# Nanobody mutations against the ribonuclease P protein component

Target, the ribonuclease P protein component (possibly a single domain of it): MKNFDKFSTNEEFSSVYKVGKKWHCEGVIIFYLNSYEKKIAVVASKKVGKAVVRNRSKRILRALFAKFERYLQDGKYIFVAKNEITELSFSRLEKNLKWGLKKLECFK

Starting binder, a 121-residue nanobody (VHH): QVQLQESGGGLVQAGGSLRLSCAASGTLSNLIEMGWYRQAPGKEREFVAAIDGSGSTDYADSVKGRFTISRDNAKNTVYLQMNSLKPEDTAVYYCAVLLEGRDPSDAYFYWGQGTQVTVSS

Predicted starting complex, target first:
Amino acid sequence: MKNFDKFSTNEEFSSVYKVGKKWHCEGVIIFYLNSYEKKIAVVASKKVGKAVVRNRSKRILRALFAKFERYLQDGKYIFVAKNEITELSFSRLEKNLKWGLKKLECFK
Amino acid sequence: QVQLQESGGGLVQAGGSLRLSCAASGTLSNLIEMGWYRQAPGKEREFVAAIDGSGSTDYADSVKGRFTISRDNAKNTVYLQMNSLKPEDTAVYYCAVLLEGRDPSDAYFYWGQGTQVTVSS
Repeated sequence: MKNFDKFSTNEEFSSVYKVGKKWHCEGVIIFYLNSYEKKIAVVASKKVGKAVVRNRSKRILRALFAKFERYLQDGKYIFVAKNEITELSFSRLEKNLKWGLKKLECFK
Repeated sequence: QVQLQESGGGLVQAGGSLRLSCAASGTLSNLIEMGWYRQAPGKEREFVAAIDGSGSTDYADSVKGRFTISRDNAKNTVYLQMNSLKPEDTAVYYCAVLLEGRDPSDAYFYWGQGTQVTVSS
């Protein structure tokens, strides 16, 4: 993710969770807070599985974010992987994220 | 840990109303949101409504304007008022809770056991 930084503090997470817009897709919840900062976090629910499964799910979501990031407006993004993410194909998850980001008006 | 108990499901005629309740017990510190999902036979579980700790709400397009989510913080209970019910709303309704983990890169997503809602034509 070339143009977006990681979250630095627990306060940054909490502000996005509490104040951000959200979209509930199959497999993922998208949180978005408008800002001229450019930040991304990928979070996996403990219900997703063991650490190997959670880390794979996080890698998939980071790869998908990287595909969209040059088209996204500035702001703070959190993707939360839900337990059913392990049953979704990469292309299905990509379609879900693209739709959710469009509904949240995150595309330039 | 969090335990979720749904109630209020049942059989109702099209155009009718039901109110679902979900009582959460256990520790709800670091609450991100509480909400409802549903699953009809042969279909994927889908999002219905959520309410966060500030009281901000979100709804699936298919229920917007007909369903209202609310929360009683004193009782750790979330409600789903379902009006103008349609046969397409027939499903098992699941209460859900999302908590932020101690490590903010982790989260905990809890499900209830579900309550059946059946809408007859």

The site on the target combined helices and strands. Its helical residues included Asn10, Phe13, Ser14, Tyr17, Lys46, Arg54 and Lys58. Its strands contributed Lys22, His24, Ile29, Phe31, Ala44 and Ser45, among others, while Glu26 and Lys82 lay in loops.

Residues were numbered sequentially along each chain, not by an antibody scheme. All structures and binding effects were computed, and only experiments could confirm them. Each round mutated the best binder so far, called the reference. The first reference was the starting nanobody, which could not be placed on the target with confidence.

## CDR1 and the CDR3 loop

In round 1, with p.Ile32Thr made in CDR1, binding to the target was predicted to be poorer. Threonine kept the branching of isoleucine but was smaller and more polar. Neither binder had a reliable pose, so no contact could explain the decline.

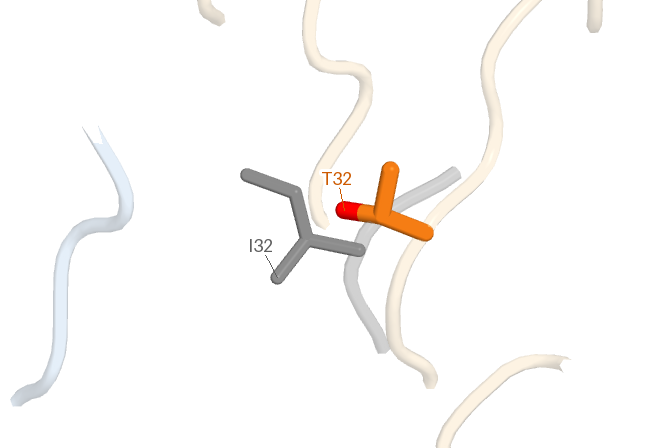
Close-up of p.Ile32Thr with the old binder laid onto the new pose, the old side chain gray and the new one orange, and no target residue (otherwise blue) near enough to draw. In every panel, a dashed line is a polar contact in that particular model; the text goes by what most predictions agree on, which may be fewer bonds.

Given p.Ile32Ala, the round 2 variant was expected to fall short of the reference. Alanine removed most of the hydrophobic side chain without adding polarity, and the pose stayed uncertain.

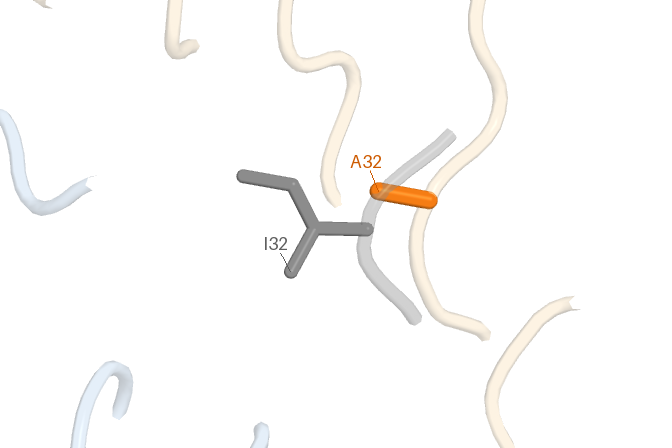
Close-up of p.Ile32Ala, the old binder laid onto the new pose, with no target residue near enough to draw.

Under p.Ile32Arg, in round 3, predicted affinity went down. A long, positively charged side chain gave the nanobody no better-defined place on the target.

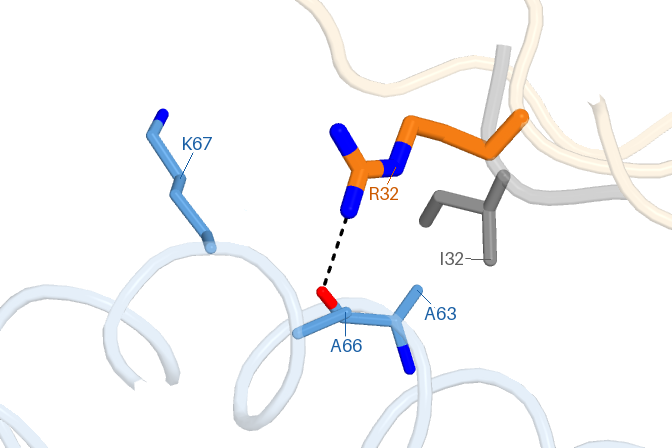
Close-up of p.Ile32Arg, the old binder laid onto the new pose, with target Ala63, Ala66 and Lys67.

Following p.Ile32Pro in round 4, the modelled complex was less stable. Proline restricts the backbone and removes an amide hydrogen, but without a trustworthy pose its effect on the interface could not be traced.

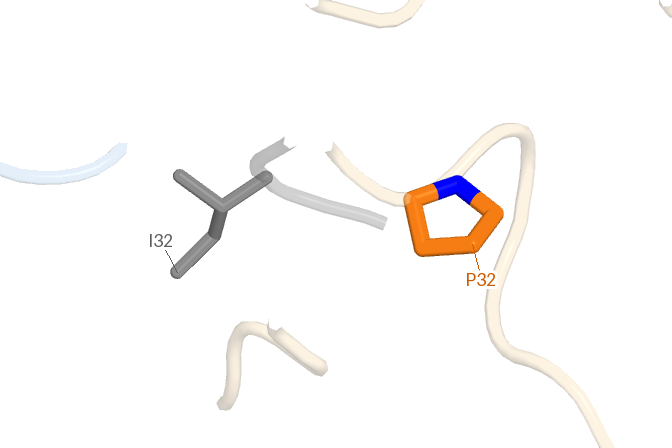
Close-up of p.Ile32Pro, the old binder laid onto the new pose, with no target residue in range.

When round 5 made p.Glu33Asp at the next CDR1 position, the computed binding was poorer. Aspartate kept the negative charge on a side chain one methylene shorter. The binding geometry remained unresolved.

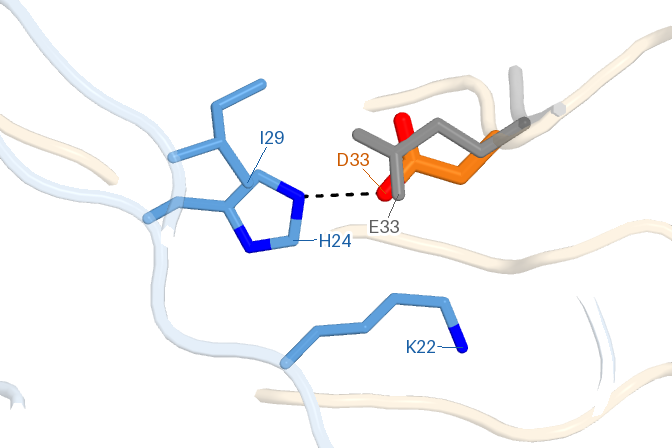
Close-up of p.Glu33Asp with target Lys22, His24 and Ile29.

Given p.Ile32Glu in round 6, the variant was expected to bind less well than the reference, and it too lacked a dependable pose. Neither charge had helped at this position, which suggested that isoleucine's hydrophobic shape mattered.

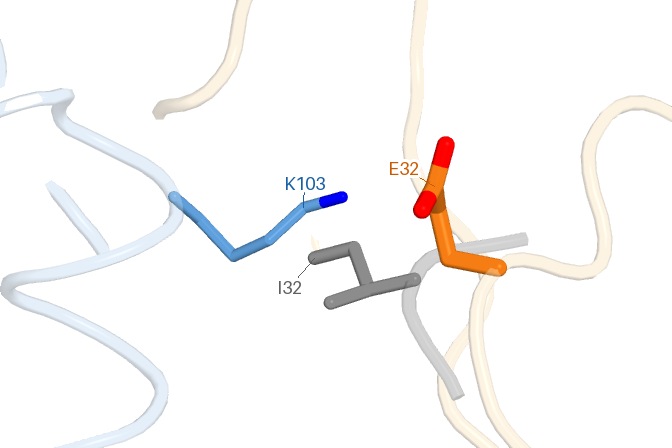
Close-up of p.Ile32Glu, the old binder laid onto the new pose, with target Lys103.

Under p.Pro104Ile, tried in CDR3 in round 7, predicted affinity fell. Losing the proline ring may have loosened the loop, although there were no reliable contacts to check this against.

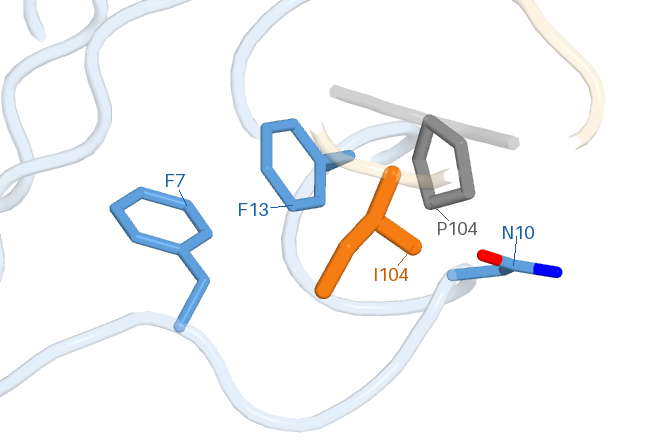
Close-up of p.Pro104Ile with target Phe7, Asn10 and Phe13.

Following p.Glu33Asn in round 8, the complex was predicted to be less stable. Asparagine was as short as aspartate but neutral, and the pose was again uncertain. The starting nanobody remained the reference.

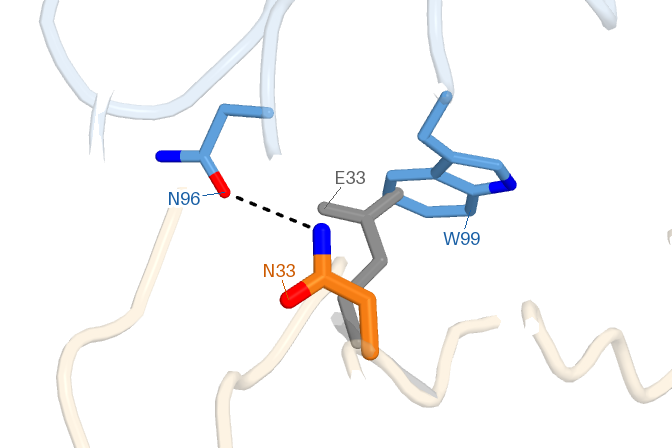
Close-up of p.Glu33Asn, the old binder laid onto the new pose, with target Asn96 and Trp99.

## The target's strand and helix surfaces

With p.Asp58Asn made in CDR2 in round 9, binding was predicted to be better. A pose now emerged, in which binder Asn58 just grazed target Lys22 and His24. The amide could donate hydrogen bonds as well as accept them, but such faint contact did not explain the gain. This variant became the reference.

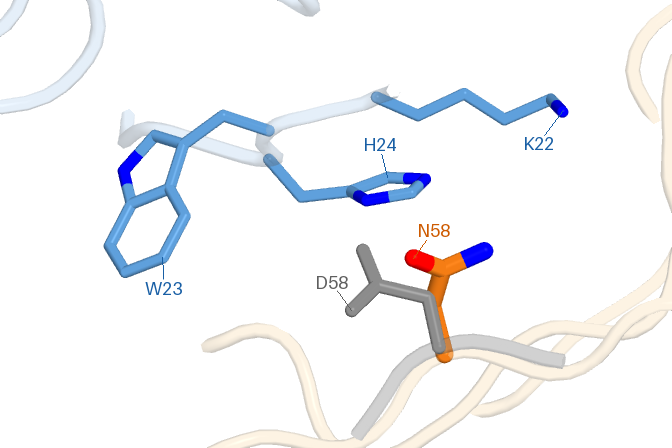
Close-up of p.Asp58Asn with target Lys22, Trp23 and His24.

Given p.Glu33Asp on this new background, the round 10 variant was expected to trail the reference. Binder Glu33 had rested against target His24 and hydrogen-bonded to it, whereas aspartate left the pose in doubt. The shorter side chain plausibly could not reach the histidine as well.

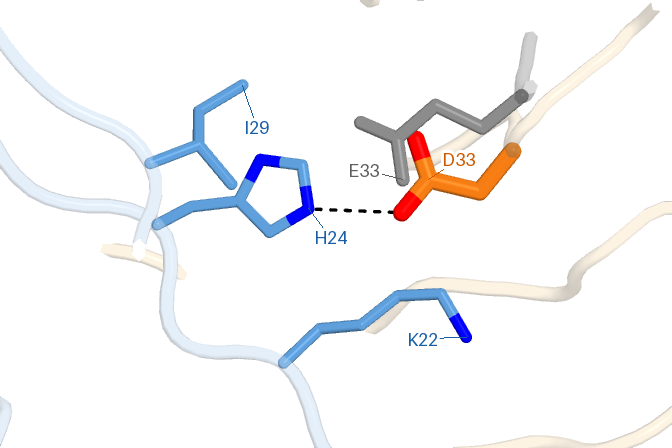
Close-up of p.Glu33Asp with target Lys22, His24 and Ile29 drawn alongside.

Under p.Glu100Met, in round 11, predicted affinity rose sharply. In CDR3, binder Glu100 had hydrogen-bonded to target Ser14 and leaned on Tyr17. Methionine gave up that bond, kept the Tyr17 contact and also packed against target Phe13. A flexible, nonpolar side chain probably suited this aromatic patch better than a carboxylate, which is costly to strip of water. The reference now carried p.Asp58Asn/p.Glu100Met.

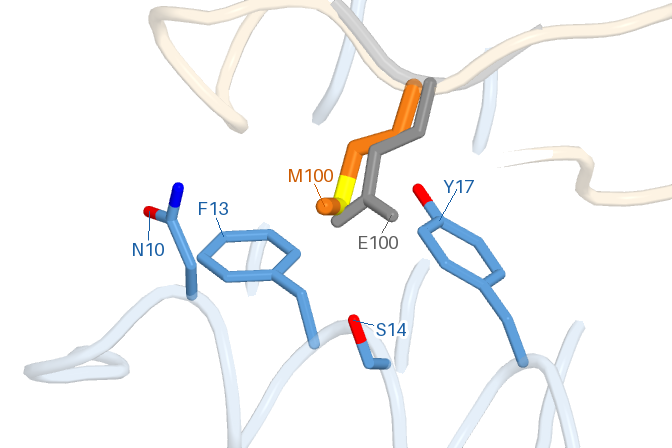
Close-up of p.Glu100Met with target Asn10, Phe13, Ser14 and Tyr17.

Following p.Glu33Asp, repeated in round 12, the modelled complex was far less stable. Binder Glu33 still hydrogen-bonded to target His24 in the reference, but the variant could not be placed reliably. Shortening had now been unfavorable on three backgrounds, so charge alone did not appear to be enough.

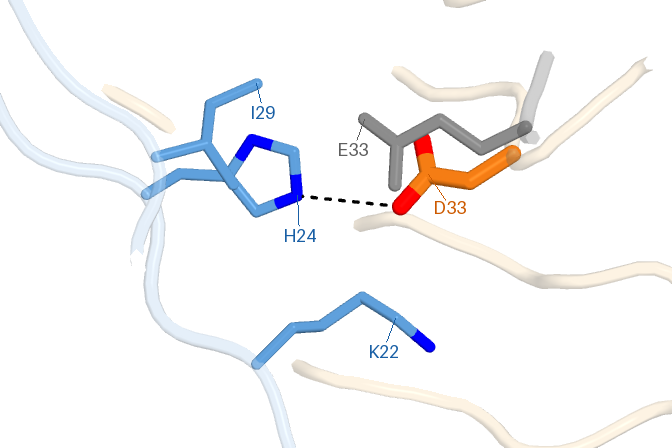
Close-up of p.Glu33Asp beside target Lys22, His24 and Ile29.

When round 13 made the reversal p.Asn58Asp, binding was predicted to be comparable. Binder Asn58 had by then been hydrogen-bonding to target His24 and to the backbone of Lys22. Aspartate packed against both target residues and bonded to the side chain and backbone of His24. Either small polar residue apparently served once Met100 was present, so the round 9 gain did not reflect a general need for neutrality here. The reference kept Asn58.

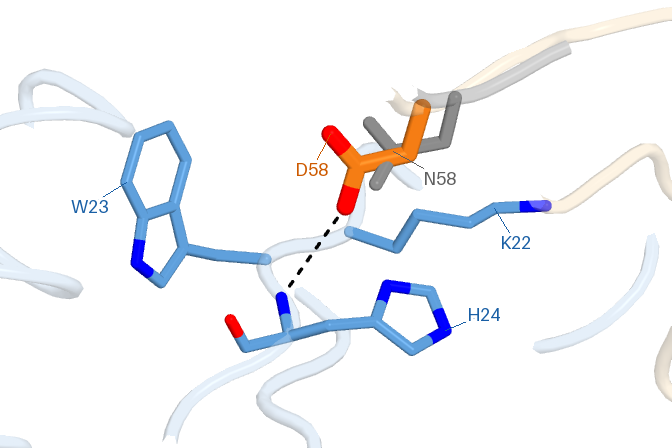
Close-up of p.Asn58Asp with target Lys22, Trp23 and His24.

## The CDR3 backbone

Given p.Ala107Gln, the round 14 variant was expected to fall far short of the reference. Binder Ala107 had formed backbone-to-backbone hydrogen bonds with target Ala44 and Lys46, and with glutamine the pose became unreliable. Such bonds require the main chains to lie close together, which a longer side chain may have prevented.

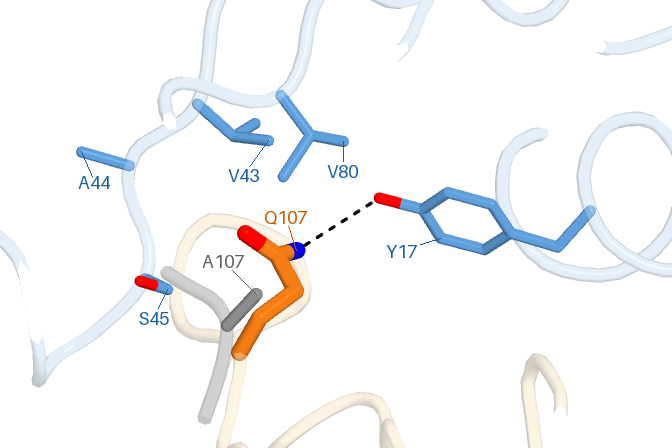
Close-up of p.Ala107Gln with target Tyr17, Val43, Ala44, Ser45 and Val80.

Under p.Ala107Arg, in round 15, computed affinity dropped steeply. The same backbone pairing gave way to an uncertain pose. Because neutral glutamine and charged arginine fared alike, their shared bulk or polarity was a likelier cause than charge.

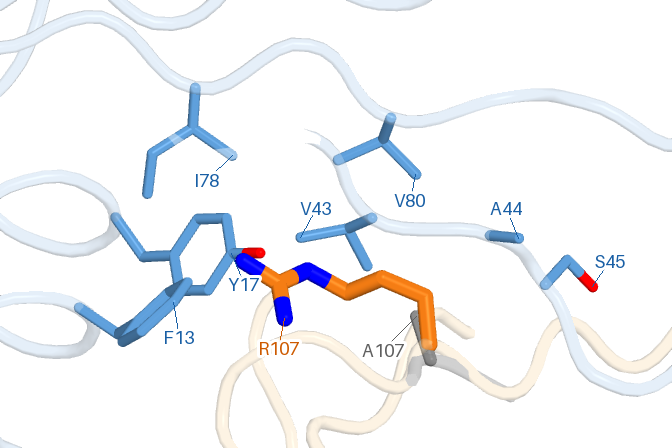
Close-up of p.Ala107Arg, the variant laid onto the earlier design's pose, with target Phe13, Tyr17, Val43, Ala44, Ser45, Ile78 and Val80.

## Around target Tyr17, Lys22 and Ile29

Following p.Asp52Gln in round 16, the complex was predicted to be less stable. In CDR2, binder Asp52 had packed against target Lys22 and formed a salt bridge with it. Glutamine kept the packing and hydrogen-bonded to the backbone of target Tyr17 and Gly20, while binder Glu33 picked up a salt bridge to Lys22. These gains apparently did not make up for losing the short acidic partner of the lysine.

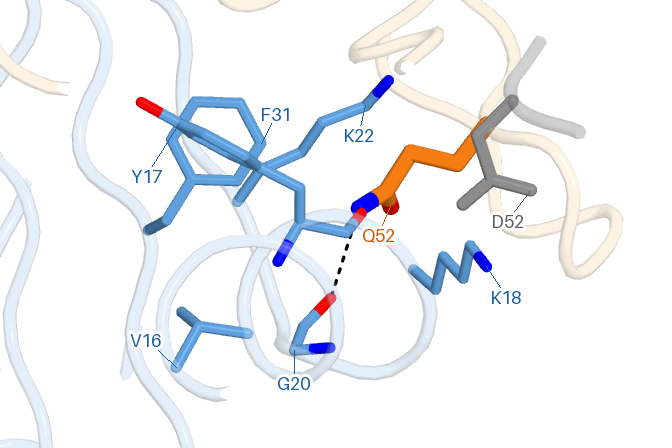
Close-up of p.Asp52Gln with target Val16, Tyr17, Lys18, Gly20, Lys22 and Phe31.

With p.Leu98Ser made in round 17, binding was predicted to be much poorer. Binder Leu98, at the base of CDR3, had only brushed target Ile29, yet serine left no well-defined pose. That slight contact could not account for so large a loss. The leucine may instead have supported the shape of the loop.

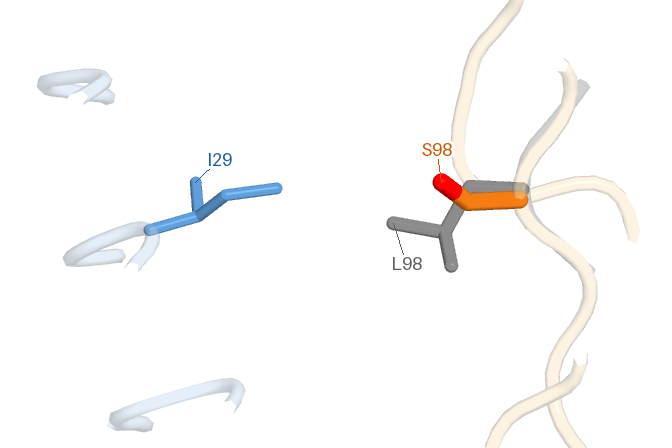
Close-up of p.Leu98Ser with target Ile29.

Given p.Ile32Tyr in round 18, the variant was expected to lag far behind the reference. Binder Ile32 had nestled against target Tyr17 and Phe31, whereas tyrosine left the placement uncertain. Together with the earlier substitutions, this suggested a snug hydrophobic fit that smaller, charged and bulkier residues all matched less well.

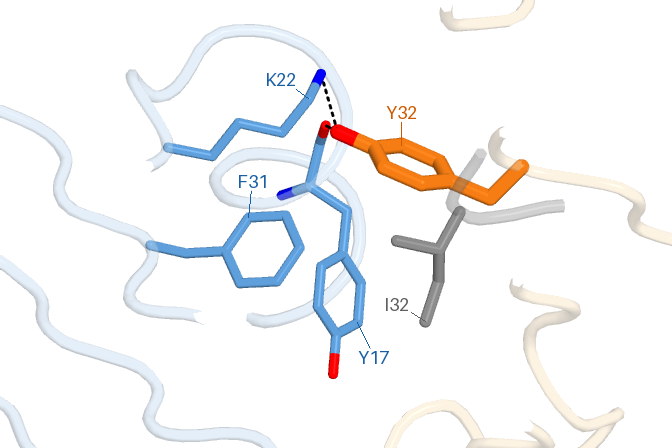
Close-up of p.Ile32Tyr with target Tyr17, Lys22 and Phe31.

## The whole interface

The best design carried p.Asp58Asn/p.Glu100Met. It was predicted to bind far better than the starting nanobody, although confidence in its modelled interface was only moderate.

Final binder: QVQLQESGGGLVQAGGSLRLSCAASGTLSNLIEMGWYRQAPGKEREFVAAIDGSGSTNYADSVKGRFTISRDNAKNTVYLQMNSLKPEDTAVYYCAVLLMGRDPSDAYFYWGQGTQVTVSS

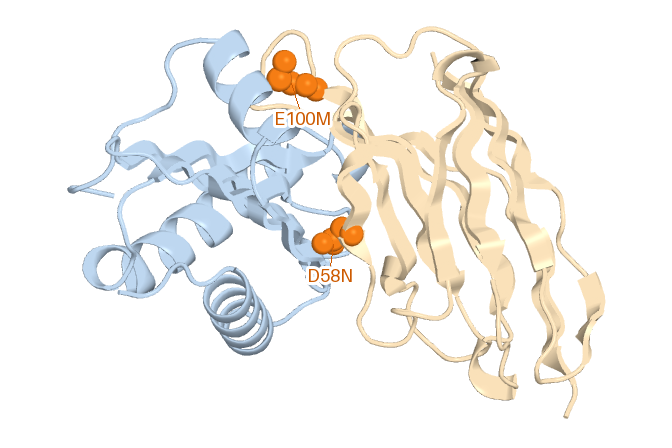
The whole final complex, with the target pale blue, the binder pale orange and the side chains that differ from the start as orange spheres.

The predictions favored nonpolar side chains over the target's aromatic patch. Binder Met100 covered target Phe13 and Tyr17, Ile32 met Tyr17 and Phe31, and Pro104 lay against Asn10 and Phe13. Along the target's Lys22 to His24 strand, they favored polar groups of the proper reach: a short acid at binder position 52 for Lys22, glutamate at 33 for His24, and asparagine or, with Met100 present, aspartate at 58.

CDR3 also bound through its main chain, with binder Ser105 pairing with target Ala44, and Ala107 with Ala44 and Lys46. Other modelled contacts were never tested by mutation. Binder Ser105 hydrogen-bonded to target Lys58, and binder Asp106 formed salt bridges with target Lys46 and Arg54. Binder Tyr108 packed against target Lys46, and Phe109 against Ser45 and Lys82. In the framework, binder Tyr37 bonded to target Lys82 and Phe47 rested on His24, while binder Glu44 sat near the like charge of target Glu26.

On the binder, the predictions argued against long polar side chains at position 107, glutamate at 100, a shorter side chain at 33 and glutamine at 52. They favored keeping Ile32, Pro104 and Leu98, the last despite how little it touched the target.